Side-chain replacements in a nanobody against a Cetobacterium protein

The target is an FMN-binding domain-containing protein from Cetobacterium.

Target sequence: MKKILIFSFLISTLTFSSESIGVGKDDKYGYEIKLKLEKDSNGKIKNIEILEDNTKKSISRKALPKLIAEAKIKNSADIDSIAGATYTSDVFKKALKAALENTK

Starting nanobody (the binder), numbered sequentially like the target: EVQLAESGGGLVEPGGSLRLSCAASGRTVTFLYMGWGRQAPGKQRELVATILSDGETHYVDSVKGRFTISRDNAKNTVYLQMNSLKPEDTAVYYCNALIQISRIATRDSWGQGTQVTVSS

Modelled complex:
């Protein structure tokens, strides 16, 4: 008698998710921000999550929430820099622009 | 871990007012900002108002002067006062929060939504 081996594969539900990673860097001071971008099914910015940030802690703590909020409201990386946080702002914008361009 | 629960939606005539509430519950966390987004039928979700931890607010142009976001830290609740409502304000309204989860990382979270209908 032949033994029949049945391999059961767990069928996961397929969910459409448009996630990308963006990294922005500043050559002068070595600032780097890595973020995860989630877009909705129409390609608009839904979520922006900071994964890595090696900028100055106090400047980033104040600037990044404002930059994220503005980028989501404007649905764009083309946002105003935060006064007193120009390098953080530029690195964030580079990271977001890269994430926006990486898929679709 | 953290749940966002919206309330206060309903049916209203053009020119009317509604006040939405969003209660945050679960783990005690640091909120970097709280806000409101909306999704109209057949349209994309858009963030329309935010309030940062320092009290600074931002609005999209289409709601400026009509909507006011506010926060009650003692109740861990954010509000959206919507005045002079128009049919184009008809949407599901979602609470949004940016949460600090470590010294570096953040989490971006949304509630389940509350329906607002402005019927002409």
């Amino acid at each position: 008698m032949k033994k029949i081996l049945i391999f059961s594969f767990l069928i996961s539900t397929l969910t459409f998710s448009s996630e990308s990673i963006g990294v922005g860097k500043d050559d002068k001071y070595g600032y780097e921000i890595k973020l995860k971008l989630e877009k909705d099914s129409n390609g608009k910015i839904k979520n922006i999550e900071i994964l890595e940030d090696n900028t100055k802690k106090s400047i980033s703590r104040k600037a990044l929430p404002k930059l994220i909020a503005e980028a989501k409201i404007k649905n764009s990386a083309d946002i105003d820099s935060i006064a007193g946080a120009t390098y953080t702002s530029d690195v964030f914008k580079k990271a977001l622009k890269a994430a926006l361009e990486n898929t679709k | 871990e953290v749940q966002l629960a919206e309330s206060g939606g309903g049916l209203v005539e053009p020119g009317g007012s509604l006040r939405l509430s969003c209660a945050a519950s679960g783990r005690t966390v640091t909120f970097l900002y709280m806000g409101w987004g909306r999704q109209a039928p057949g349209k994309q979700r858009e963030l329309v108002a935010t309030i940062l931890s320092d009290g600074e607010t931002h609005y999209v142009d289409s709601v400026k002067g009509r909507f006011t976001i506010s926060r009650d830290n003692a109740k861990n609740t954010v509000y959206l006062q919507m005045n002079s409502l128009k049919p184009e304000d008809t949407a599901v309204y979602y609470c949004n929060a940016l949460i600090q989860i470590s010294r570096i990382a953040t989490r971006d979270s949304w509630g389940q939504g509350t329906q607002v209908t402005v019927s002409s």

Every structure and change in binding described here is computed, not measured.

1. Does p.Thr106Ile, in CDR3, impair binding? No, predicted binding improves. Threonine's extra hydrogen bond to the backbone of target Ile50 goes, as do binder Arg107's salt bridge to target Glu49 and binder Tyr33's contact with target Ile68. Isoleucine keeps the backbone-to-backbone bond and packing with Ile50 and also reaches target Leu64, suggesting that this spot rewards hydrophobic contact. This mutant becomes the working design.

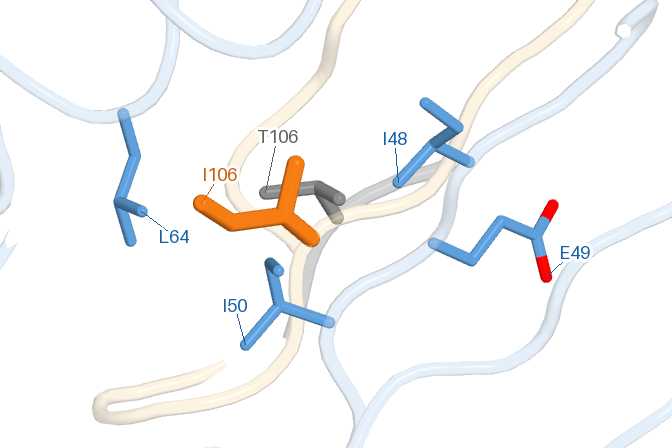
Binder p.Thr106Ile near target Ile50 and Leu64, with the old side chain gray, the new one orange and target residues blue. Dashes in these pictures mark polar contacts in a single prediction; the text goes by what most predictions agree on, which may be fewer bonds.

2. Could you say whether p.Tyr33Val, in CDR1, is favourable? It is predicted to be neutral. Valine still touches target Pro65 and Ala69 but lacks tyrosine's hydrogen bond to target Lys72, which thus seems dispensable. Binder Leu98 and Ile106 also lose contact with target Pro65 and Leu64, respectively. Tyr33 stays.

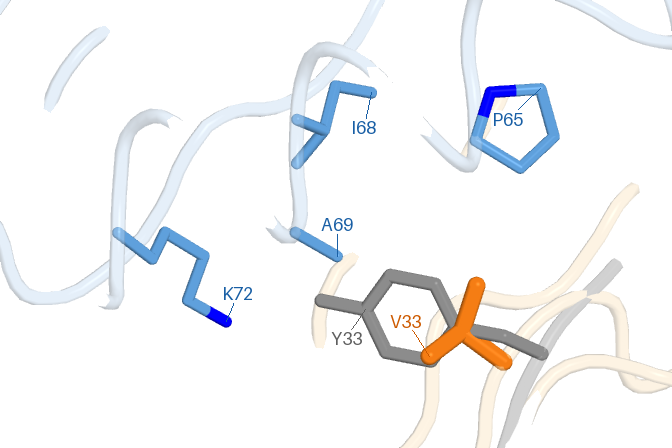
Binder p.Tyr33Val near target Pro65, Ala69 and Lys72.

3. Does p.Gln100Tyr + p.Asp108Ser, both in CDR3, bring stronger binding than the working design? No, predicted binding weakens greatly, and no reliable complex emerges. Gln100 only grazes target Arg61, whereas Asp108 touches target Asn47, hydrogen-bonds with the Ile48 backbone and Glu49, and forms a salt bridge with Lys72. Losing aspartate is the likelier cause, though neither replacement is isolated. Both are discarded.

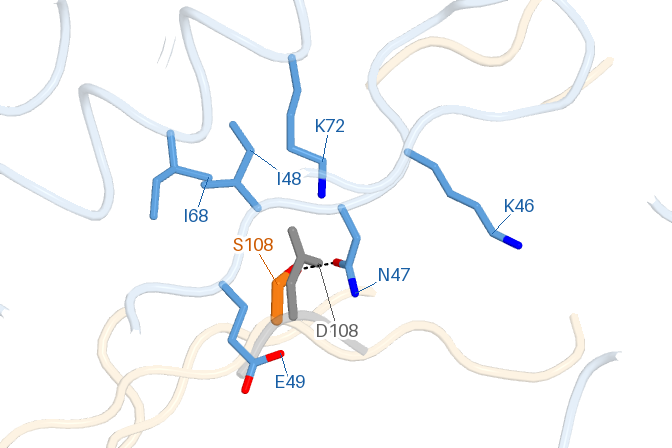
Binder p.Asp108Ser near target Asn47, Ile48, Glu49 and Lys72.

4. Does p.Leu52Arg + p.Asp108Arg impair binding? Yes, the predicted loss is large, with the binder's placement uncertain. Leu52, in CDR2, normally rests against target Lys66, and Asp108 pairs with target Lys72. Each arginine could face a like charge, but this mutant cannot separate their effects. Neither is kept.

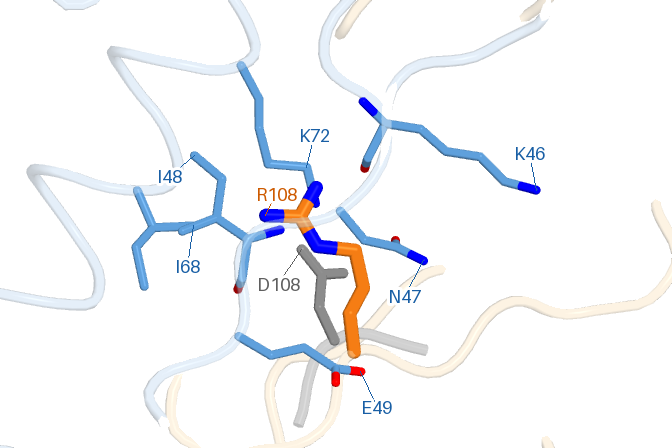
Binder p.Asp108Arg, overlaid on the earlier pose, near target Ile48 and Lys72.

5. Would you call p.Asp108Tyr alone a favourable change? No, it is predicted to be highly unfavourable, leaving no dependable structure to inspect. Tyrosine can hydrogen-bond, but it is bulky and lacks the charge that links the target's strand to Lys72 on its helix. Asp108 stays.

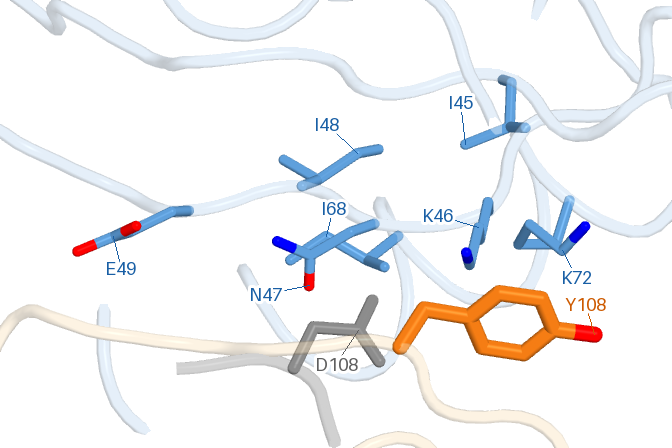
Binder p.Asp108Tyr near target Asn47, Ile48 and Lys72.

6. Does p.Asp108Val strengthen binding? No, modelled binding is far weaker, again without a settled arrangement. Valine is close to aspartate in size, so the missing carboxylate probably matters more than added bulk. The replacement is dropped.

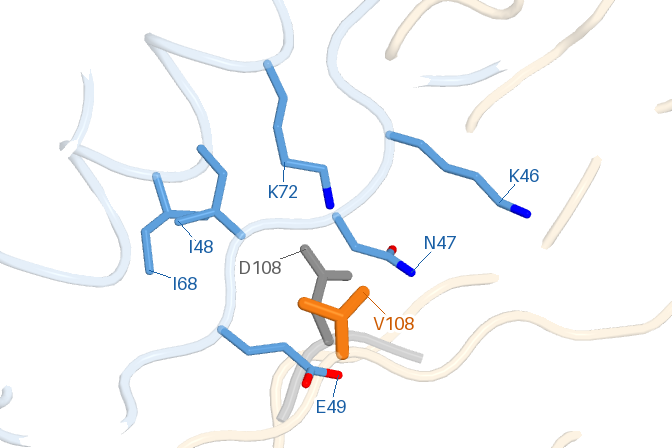
Binder p.Asp108Val, overlaid on the earlier pose, near target Ile48, Glu49 and Lys72.

7. Does p.Arg103Glu + p.Ala105Arg, in CDR3, harm binding? No, binding is predicted to improve. Arg103 sits near the like-charged target Lys57, and glutamate turns that encounter into a salt bridge. Ala105 hardly reaches target Ile50, while the longer arginine lies against target Leu51. Either could contribute, and both enter the working design.

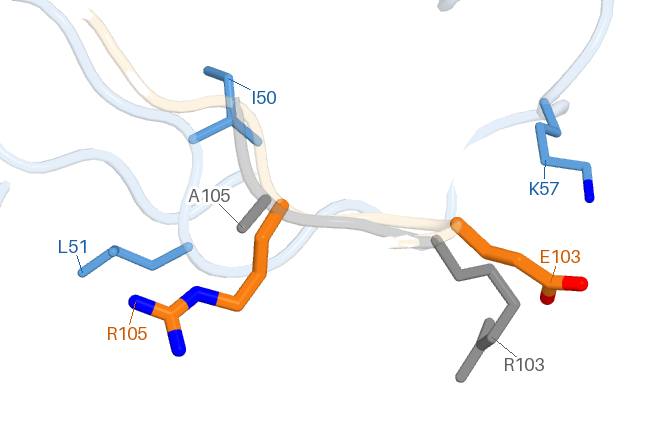
Binder p.Arg103Glu + p.Ala105Arg near target Ile50, Leu51 and Lys57.

8. Could you say whether the reversion p.Ile106Thr is favourable? No, the prediction is unfavourable. Threonine regains its hydrogen bond to the target Ile50 backbone but loses target Leu64. Added contacts from binder Tyr33 to target Ile68 and binder Glu103 to target Lys57 do not compensate, which supports a hydrophobic preference here. Ile106 stays.

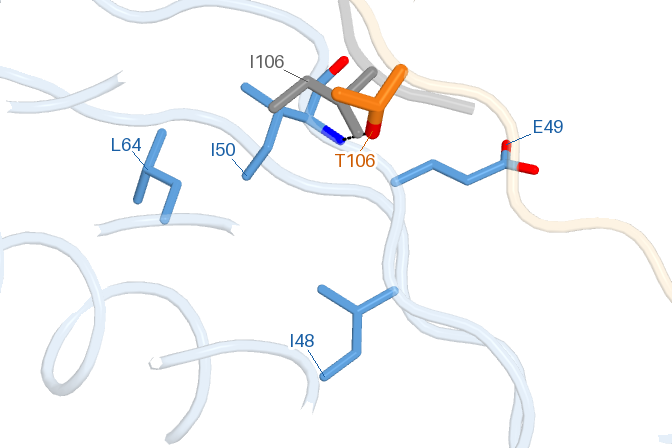
Binder p.Ile106Thr near target Ile50 and Leu64.

9. Does p.Tyr33Ile bind more strongly than the working design? No, predicted binding is much weaker. Isoleucine touches only target Pro65, giving up Ala69 and the hydrogen bond to Lys72, and binder framework residue Leu47 also loses target Lys72. Valine loses the same hydrogen bond harmlessly, so poorer fit may be responsible, but the contacts do not fully explain the gap. Tyr33 stays.

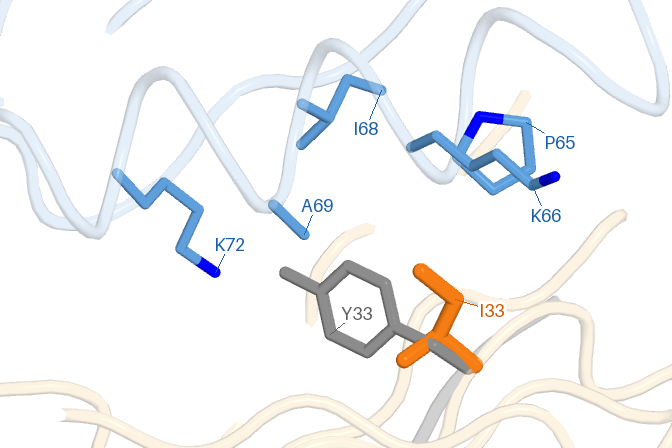
Binder p.Tyr33Ile near target Pro65, Ala69 and Lys72.

10. Does p.Ile104Asp, in CDR3, impair binding? No, modelled binding improves. Isoleucine lies against the acidic target residues Glu52 and Asp53. Aspartate leaves them and takes over the salt bridge to target Lys57 from binder Glu103. Position 104 may be better placed for that pairing, and a hydrophobic group no longer sits against charges. Asp104 joins the working design.

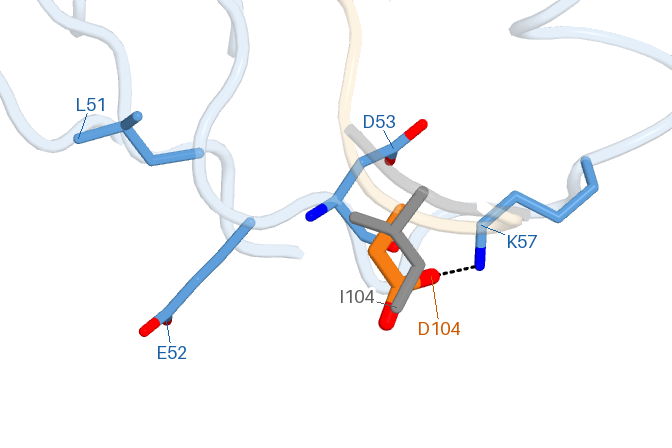
Binder p.Ile104Asp near target Glu52, Asp53 and Lys57.

11. Is p.Arg105Asp + p.Arg107Ala a favourable change? No, it is predicted to be very unfavourable, and the binder cannot be placed with confidence. Arg105 normally contacts target Leu51, and Arg107 just brushes target Glu49. Making the loop more negative beside this acidic strand may hurt, though the blame cannot be divided. Both arginines stay.

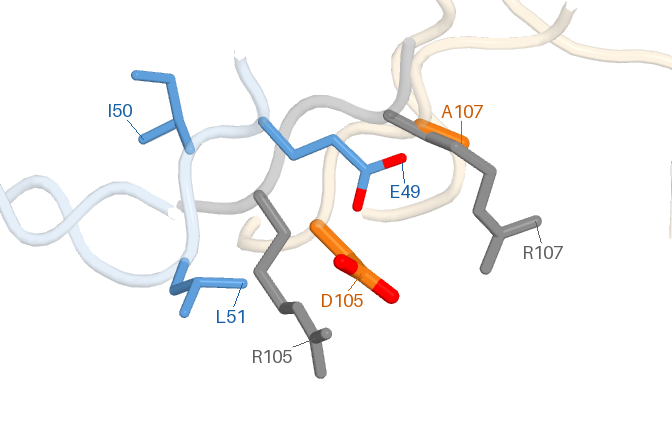
Binder p.Arg105Asp + p.Arg107Ala, overlaid on the earlier pose, near target Glu49 and Leu51.

12. Does p.Asn96Ser + p.Asp108Tyr bring stronger binding? No, predicted binding falls sharply, with no trustworthy complex. Both original CDR3 residues engage target Lys72, Asn96 through a hydrogen bond. Tyr108 is already damaging alone, so all we learn about serine is that it offers no rescue. Neither is kept.

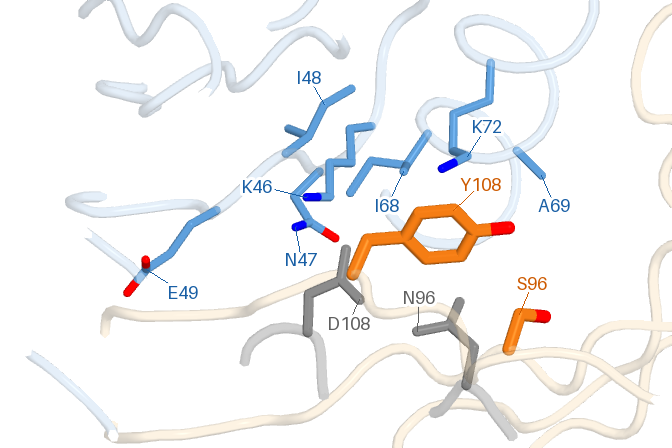
Binder p.Asn96Ser + p.Asp108Tyr near target Ile48 and Lys72.

13. Does p.Leu52Arg alone impair binding? No, predicted binding is left about intact. Like leucine, arginine rests against target Lys66, now with like charges close together, and binder Gln100 gains contact with target Arg61. This tolerance points to Arg108 as the main problem in mutant 4. With no gain, Leu52 stays.

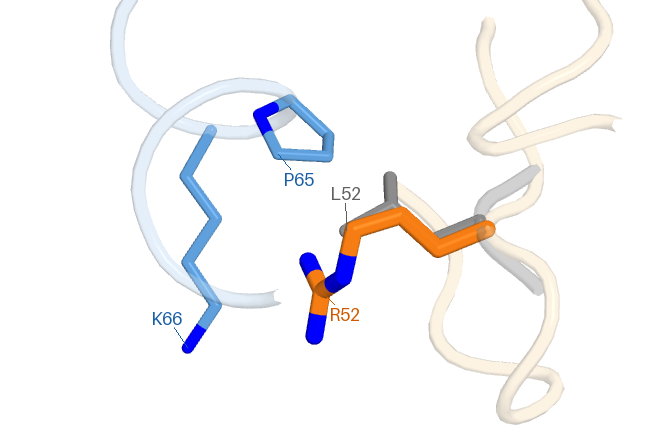
Binder p.Leu52Arg near target Pro65 and Lys66.

14. Could you say whether p.Tyr33Asp + p.Arg107Lys is favourable? No, the predicted effect is strongly unfavourable, and the binding arrangement is unresolved. Lysine preserves the charge at a position scarcely touching target Glu49. Aspartate would put a charge where tyrosine covers the nonpolar target Pro65 and Ala69, making it the likelier, though unproven, cause. Both are discarded.

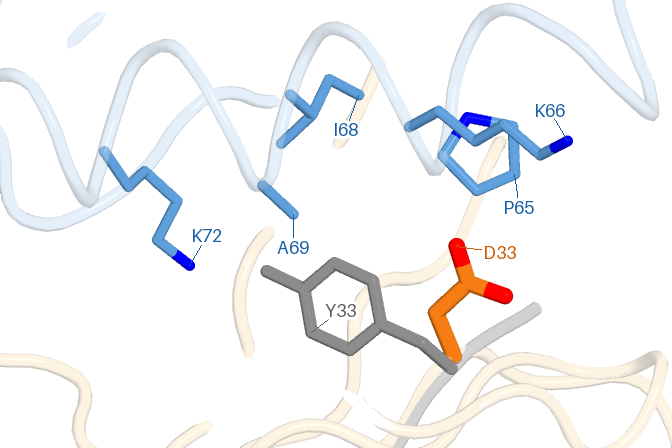
Binder p.Tyr33Asp, overlaid on the earlier pose, near target Pro65, Ala69 and Lys72.

15. Does p.Asp108Tyr strengthen binding now that positions 103 to 105 have changed? No, predicted binding is again far weaker, without a credible complex. The contacts with target Leu51 and Lys57 apparently cannot substitute for aspartate's network around target Ile48 and Lys72. Asp108 stays.

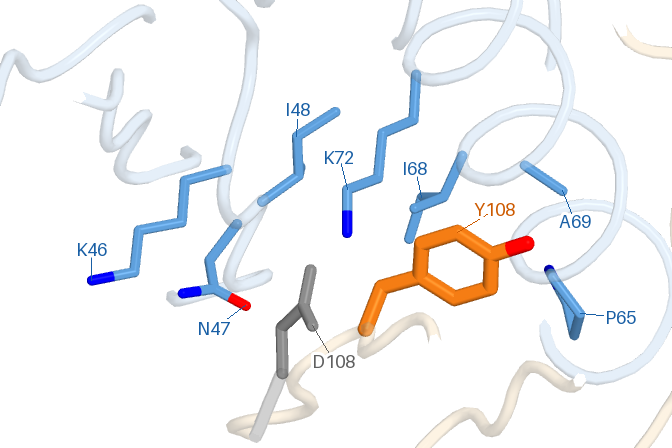
Binder p.Asp108Tyr near target Asn47, Ile48 and Lys72.

16. Does p.Asp108Leu impair binding? Yes, severely in the prediction, which finds no convincing placement. Leucine branches like aspartate, but its side chain can neither hydrogen-bond to the target Ile48 backbone nor pair with target Lys72. Shape alone seems insufficient, and the replacement is dropped.

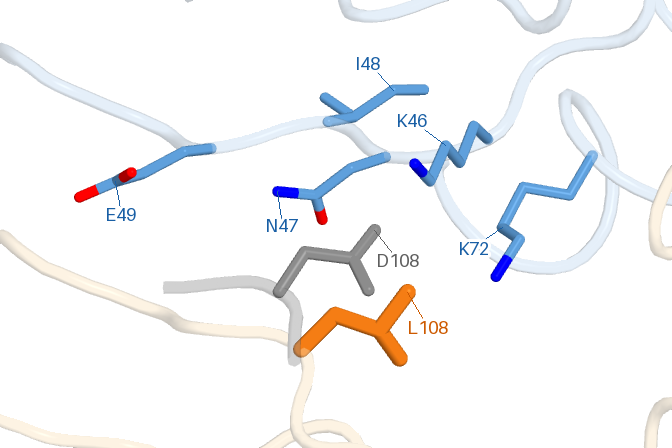
Binder p.Asp108Leu near target Ile48, Glu49 and Lys72.

17. Would you call p.Leu52Arg + p.Gln100Arg favourable? No, it is predicted to be unfavourable. Arg52 again meets target Lys66, while Arg100 brings positive charge near target Arg61, which glutamine only grazes. Binder Glu103 gains a salt bridge to Arg61, but this does not compensate. Since Arg52 alone is neutral, adding Arg100 probably causes the loss through repulsion. Neither is kept.

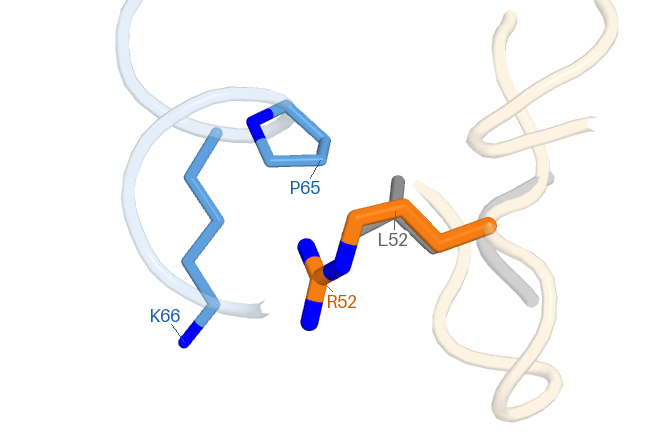
Binder p.Leu52Arg near target Pro65 and Lys66.

18. Does p.Ile106Phe + p.Arg107Ala bring stronger binding? No, modelled binding weakens greatly. Phenylalanine keeps isoleucine's contacts with target Ile50 and Leu64 and adds target Pro65, while binder Tyr33 regains target Ile68. Alanine, like arginine, only brushes target Glu49. These contacts do not explain the loss; ring crowding and the missing positive charge are both possible. Neither replacement is adopted.

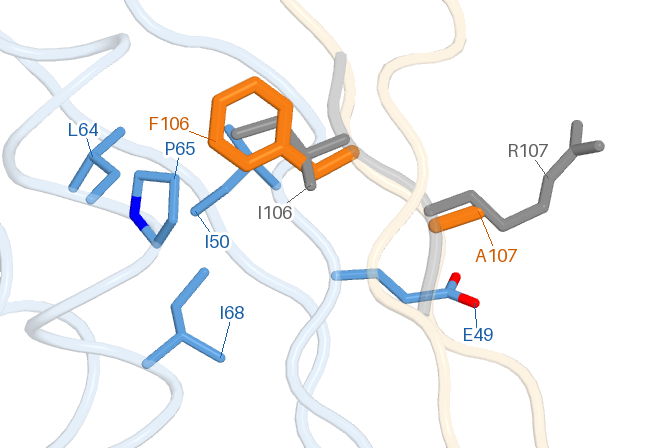
Binder p.Ile106Phe + p.Arg107Ala near target Glu49, Ile50, Leu64 and Pro65.

The best design overall is mutant 10, carrying p.Arg103Glu + p.Ile104Asp + p.Ala105Arg + p.Thr106Ile. It is predicted to bind far better than the starting nanobody, with a confidently modelled interface.

Its sequence: EVQLAESGGGLVEPGGSLRLSCAASGRTVTFLYMGWGRQAPGKQRELVATILSDGETHYVDSVKGRFTISRDNAKNTVYLQMNSLKPEDTAVYYCNALIQISEDRIRDSWGQGTQVTVSS

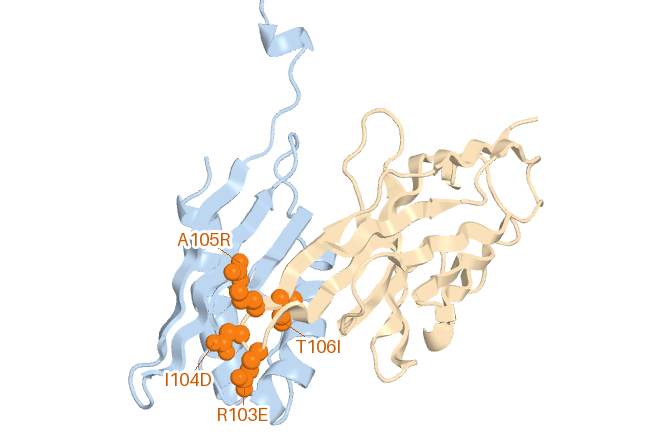
The whole final complex, with the target pale blue, the binder pale orange and side chains that differ from the start as orange spheres.

The predictions favour a CDR3 that runs along the target strand from Asn47 to Leu51 while gripping the adjacent helix. They most clearly favour aspartate at binder position 108, linking that strand to target Lys72; every mutant lacking it fares far worse. At binder 106 they prefer isoleucine to threonine, against target Ile50 and Leu64. They also favour aspartate at binder 104, facing target Lys57, and the Glu103 and Arg105 pair, whose separate contributions are unknown.

At binder 33, tyrosine or valine suits target Pro65 and Ala69, whereas isoleucine does not, and binder 52 accepts leucine or arginine. Untested contacts, including binder Trp110 with target Lys46 and Asn47 and binder Glu56 with target Lys66, are sensible to retain. The predictions argue against positive charge near target Arg61 and, less certainly because they appear only in combinations, against aspartate at binder 33 or 105, phenylalanine at 106 and replacing Arg107.